A tyrosine sits among the aliphatic and charged side chains of a helical surface on the target, a DUF3791 domain-containing protein from Bacteroidales. An 82-residue minibinder meets this surface with its first and second helices. All structures and binding outcomes here are computed predictions, not measurements.

Target sequence: MTQDIQFQIECLATELTEMLMAEYDWDIRHALDELYSSTTFAKLNDPECGLYYQGAVYIFQFLKSEIETGKIA

Starting binder: MSKEEIIEELIDVIMEQLEKIQKKKKKDKEPVAIKLGVRLAEARLSKKDVIEMLERLIKKLSEKENLKPYAEGFEKELKAIQ

Initially, binder helix 1 lies against the target's Ile28, Arg29, Leu32, Asp33 and Tyr36, while helix 2 also reaches target residues including Glu10, Thr14, Glu18 and Phe41. Each trial makes one edit to the best design so far, called the parent.

## Trial 1: Lys35

With arginine in place of Lys35 on binder helix 2, the complex is predicted to be less stable. Arginine keeps the salt bridge to target Glu10, but binder Arg39 no longer rests against that glutamate, and binder Arg44 loses its salt bridge to target Glu18. The bulkier cation may disturb its neighbours.

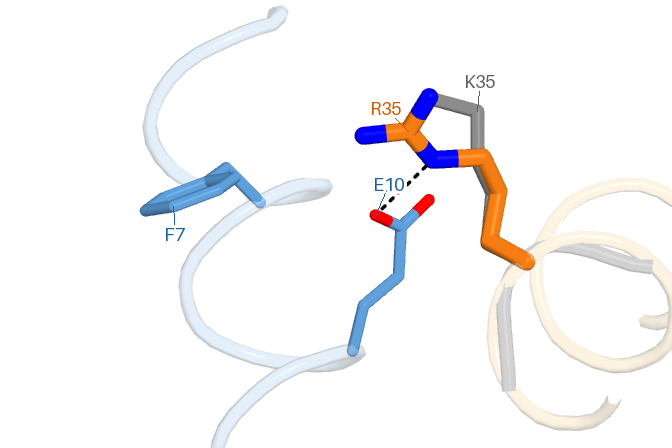
Arginine (orange) in place of binder Lys35 (gray), with target Phe7 and Glu10 (blue). In every panel, a dashed line is a polar contact in that particular model; the text follows the consensus of the predictions, so the two can differ.

## Trial 2: Ile21

With phenylalanine in place of Ile21 on helix 1, predicted binding is weaker than for the parent. The ring lies against target Tyr36, which isoleucine only grazes, but the salt bridge from binder Lys35 to target Glu10 disappears, perhaps outweighing the added packing.

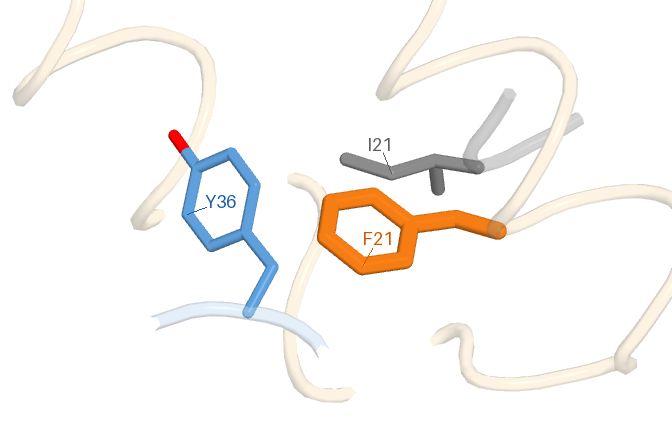
Phenylalanine in place of Ile21, with target Tyr36.

## Trial 3: Val13

The binder with glutamate in place of Val13 on helix 1 is a far weaker predicted hit than the parent. Valine rests against target Arg29. Glutamate could in principle pair with arginine, but the variant cannot be placed reliably on the target, so the cause is uncertain.

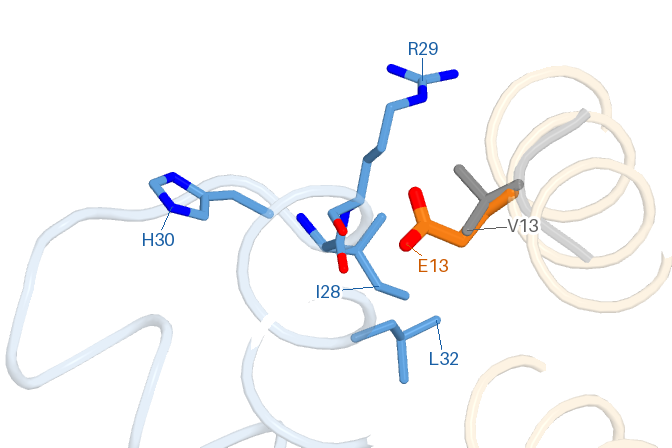
Glutamate in place of Val13, overlaid on the parent's pose, with target Ile28, Arg29, His30 and Leu32.

## Trial 4: Leu36

In predicted binding, the variant with valine in place of Leu36 on helix 2 is greatly improved, and it becomes the parent. Valine keeps leucine's contacts with target Ala13 and Thr14 but not with Leu32 and Tyr36. Binder Ala33 now meets target Tyr36, and binder Asp28 hydrogen-bonds to target Asn45 through backbone and side chain. Target Glu10 loses its salt bridge with binder Lys35 and its packing with binder Arg39. The shorter side chain may let the helix settle into a better fit.

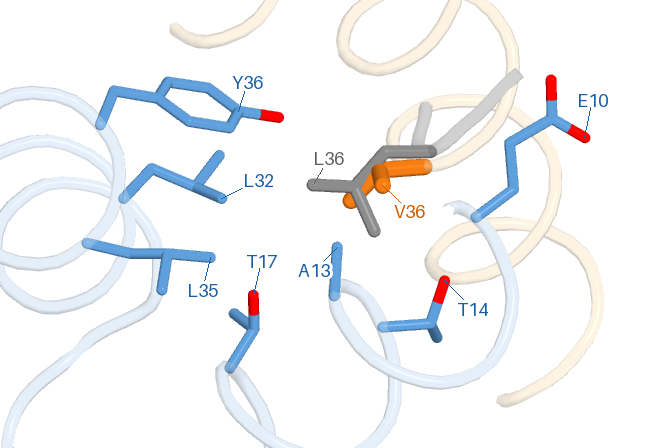
Valine in place of Leu36, with target residues including Ala13, Thr14, Leu32 and Tyr36.

## Trial 5: Lys20

Relative to the new parent, asparagine in place of Lys20 on helix 1 makes a poorer predicted binder. Lysine forms a salt bridge with target Asp33, which the shorter, neutral asparagine scarcely reaches. Losing that pairing without a replacement probably explains the decline.

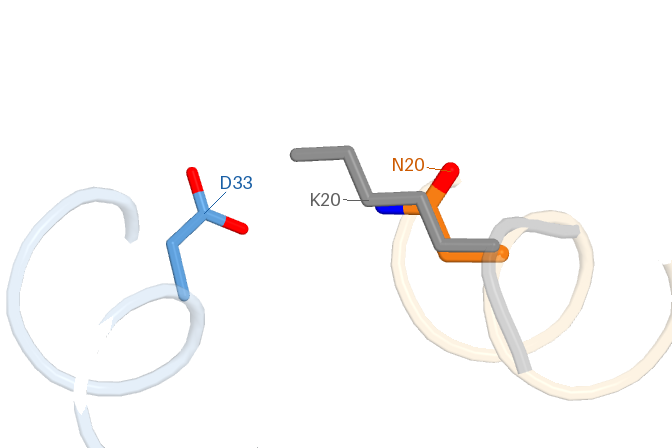
Asparagine in place of Lys20, with target Asp33.

## Trial 6: Arg39

If the binder acquires threonine in place of Arg39 on helix 2, the complex is expected to be far less stable. Either residue touches target Thr14, but the distant hydrogen bonds between binder Asp28 and target Asn45 vanish, suggesting a shift of the helix.

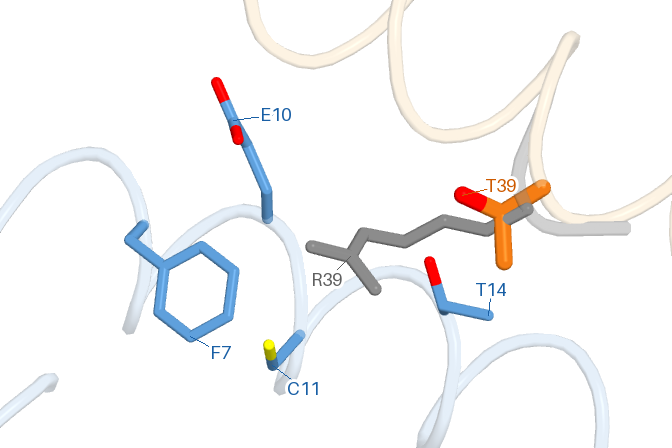
Threonine in place of Arg39, with target Phe7, Glu10, Cys11 and Thr14.

## Trial 7: Ala33

With tryptophan in place of Ala33 on helix 2, modelled binding is much weaker than for the parent. Contact with target Tyr36 persists, and binder Leu40 and Arg44 gain packing with target Thr14 and Met21, respectively. However, hydrogen bonds are lost from binder Asp28 to target Asn45 and from binder Lys29 to the target Tyr36 backbone. The large ring may lever this end of the helix away.

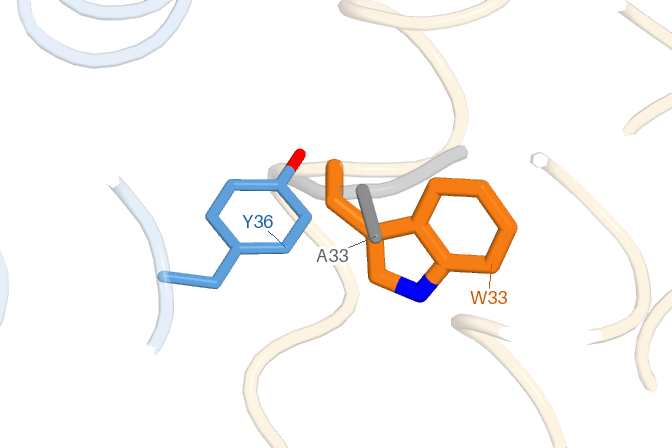
Tryptophan in place of Ala33, with target Tyr36.

## Trial 8: Arg39

The binder with valine in place of Arg39 is a much weaker computed hit than the parent. Valine still meets target Thr14, and binder Val32 gains contact with target Glu10, but binder Asp28 again loses its bonds to target Asn45. Polar or not, a short branched side chain seems a poor substitute for a long cation near this acidic surface.

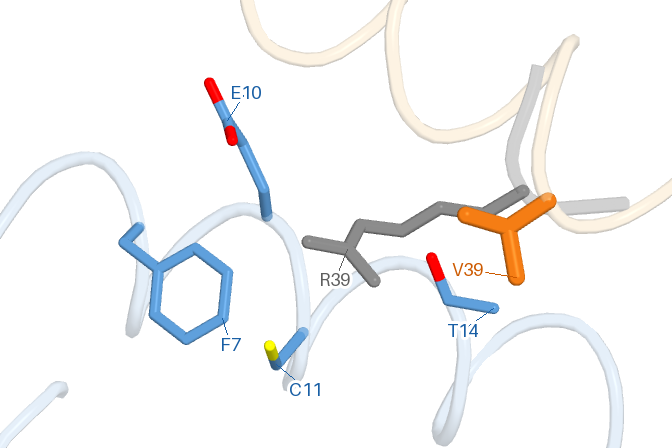
Valine in place of Arg39, with target Phe7, Glu10, Cys11 and Thr14.

## Trial 9: Ala33

In predicted binding, the variant with leucine in place of Ala33 is severely impaired. Leucine keeps the packing with target Tyr36 and adds a backbone hydrogen bond to it. That tyrosine gains packing with binder Lys29 but loses it with binder Gln17, while binder Val32 reaches target Glu10. These contacts do not explain so large a decline, although the tryptophan result also suggests limited room.

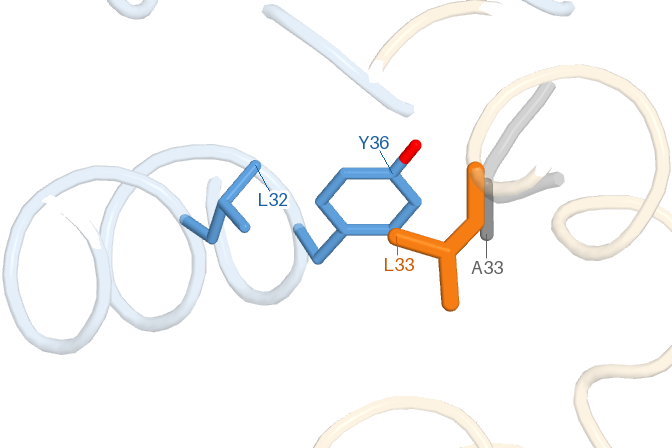
Leucine in place of Ala33, with target Leu32 and Tyr36.

## Trial 10: Val36

Relative to the parent, alanine in place of Val36 makes a far poorer predicted binder. Valine covers target Ala13 and Thr14, whereas the alanine variant has no dependable bound arrangement. The position appears to favor an intermediate size, with leucine too large and alanine too small.

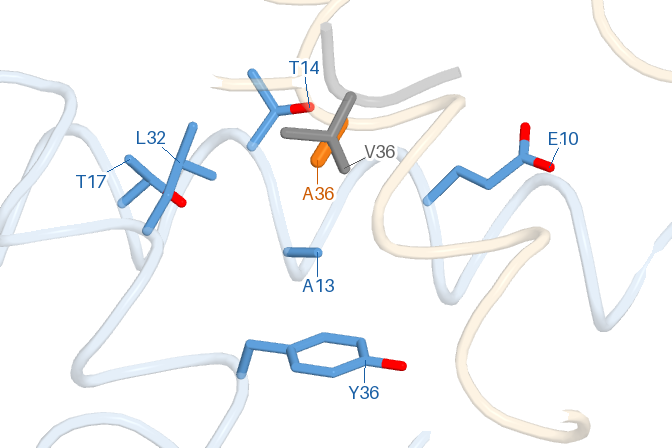
Alanine in place of Val36, with target residues including Ala13, Thr14 and Thr17.

## Trial 11: Arg44

Assuming the binder acquires asparagine in place of Arg44 on helix 2, the modelled complex is far less stable. Arginine pairs with target Glu18 and leans on target Ile28, while asparagine makes no lasting contact. Binder Asp28 also loses its bonds to target Asn45. Both reach and charge probably matter.

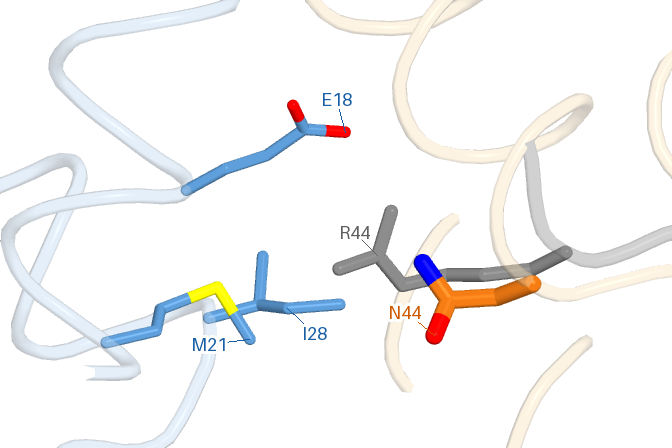
Asparagine in place of Arg44, with target Glu18, Met21 and Ile28.

## Trial 12: Lys29

With tyrosine in place of Lys29 on helix 2, predicted binding is far stronger than for the parent, and the edit is carried forward alongside Val36. Tyrosine retains contact with target Phe41 but gives up lysine's hydrogen bond to the target Tyr36 backbone. Binder Ile21 now lies against that target tyrosine, and binder Asp28 keeps only its backbone bond to target Asn45. An aromatic ring plausibly suits the target's phenylalanine better than a flexible, charged chain.

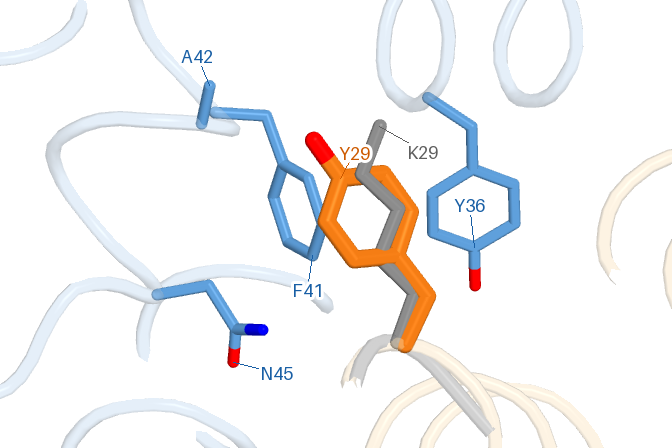
Tyrosine in place of Lys29, with target Tyr36, Phe41, Ala42 and Asn45.

## Trial 13: Gln17

The binder with tryptophan in place of Gln17 on helix 1 is a far weaker predicted hit than the new parent. Tryptophan still contacts target Leu32 and Tyr36, but merely touches target Asp33, to which glutamine hydrogen-bonds. Binder Tyr29 gains contact with target Asn45, while binder Ile21 and Ala33 part from target Tyr36. Crowding and the missing hydrogen bond may both contribute.

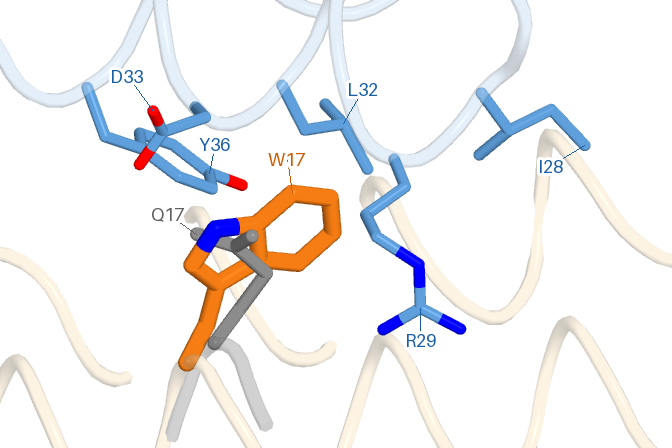
Tryptophan in place of Gln17, with target residues including Leu32, Asp33 and Tyr36.

## Trial 14: Lys20

In computed binding, the variant with tyrosine in place of Lys20 is essentially unchanged, so the parent stays. It trades the salt bridge with target Asp33 for packing against target Tyr36, which binder Ile21 no longer engages. Binder Asp28 regains its side-chain bond to target Asn45. Unlike asparagine, tyrosine seems to compensate for the lost charge pair.

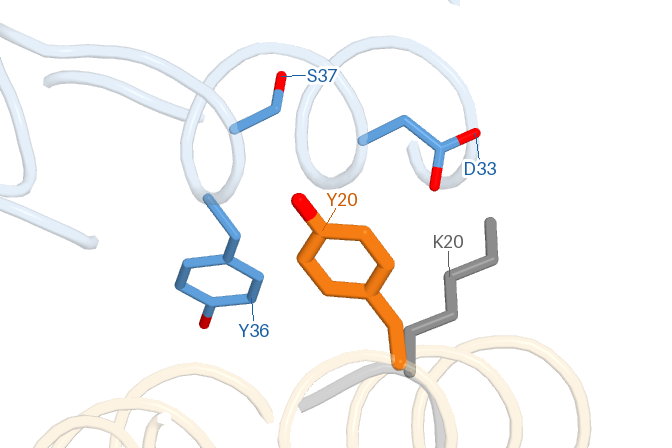
Tyrosine in place of Lys20, with target Asp33, Tyr36 and Ser37.

## Trial 15: Leu10

Relative to the parent, valine in place of Leu10 on helix 1 makes a roughly equivalent predicted binder and is not retained. Either side chain only brushes target Ile28, suggesting a peripheral position. Binder Val13 gains contact with that isoleucine as binder Ile21 loses contact with target Tyr36.

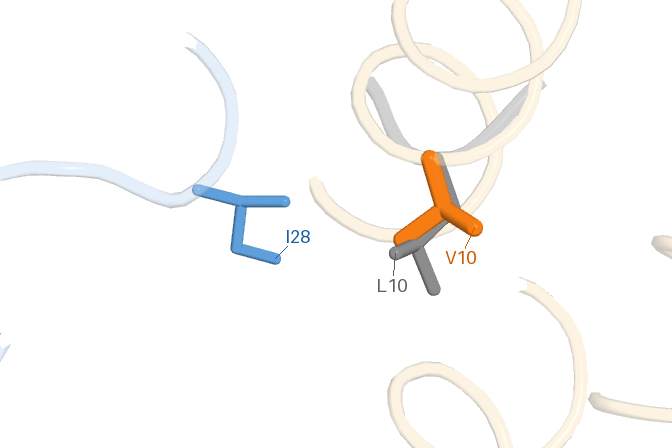
Valine in place of Leu10, with target Ile28.

## Trial 16: Tyr29

If the binder acquires leucine in place of Tyr29, the complex is expected to be less stable. Both rest against target Phe41, so the contacts alone do not explain the difference. A broad ring may fit there better than either leucine or lysine.

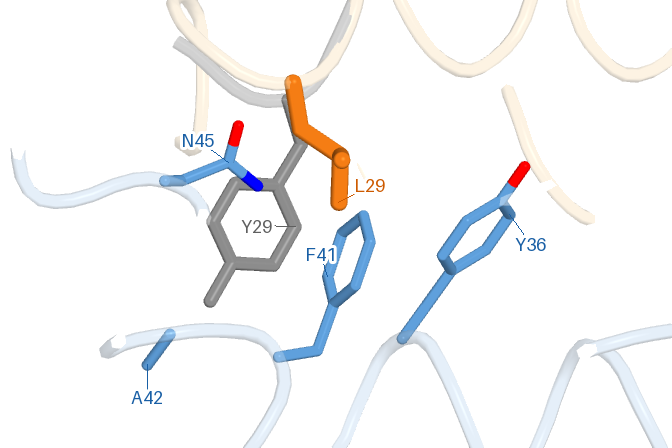
Leucine in place of Tyr29, with target Tyr36, Phe41, Ala42 and Asn45.

## What the predictions favor

The best design has valine in place of Leu36 and tyrosine in place of Lys29. It is predicted to bind far better than the starting binder, with a confidently modelled interface.

Final binder: MSKEEIIEELIDVIMEQLEKIQKKKKKDYEPVAIKVGVRLAEARLSKKDVIEMLERLIKKLSEKENLKPYAEGFEKELKAIQ

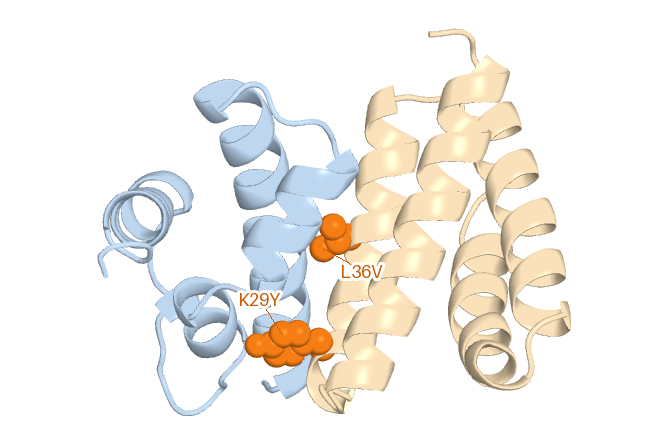
The final complex, with the target pale blue, the binder pale orange and the edited side chains as orange spheres.

On binder helix 2, the predictions favor an aromatic residue at 29 against target Phe41, alanine at 33 against target Tyr36, and valine at 36 over target Ala13 and Thr14. They also favor long cations: arginine at 39 near target Thr14 and at 44 opposite target Glu18. Binder Val32 and Leu40 add packing but are untested. Hydrogen bonding from binder Asp28 to target Asn45 accompanies the better designs, without ensuring a good outcome.

On binder helix 1, they favor valine at 13 beside target Arg29, a hydrogen-bonding glutamine at 17 facing target Asp33, and a side chain at 20 long enough to reach target Asp33 or Tyr36. They disfavor extra bulk at binder positions 17, 21, 33 and 35, glutamate at 13, short side chains at 20, 39 and 44, and either leucine or alanine at 36.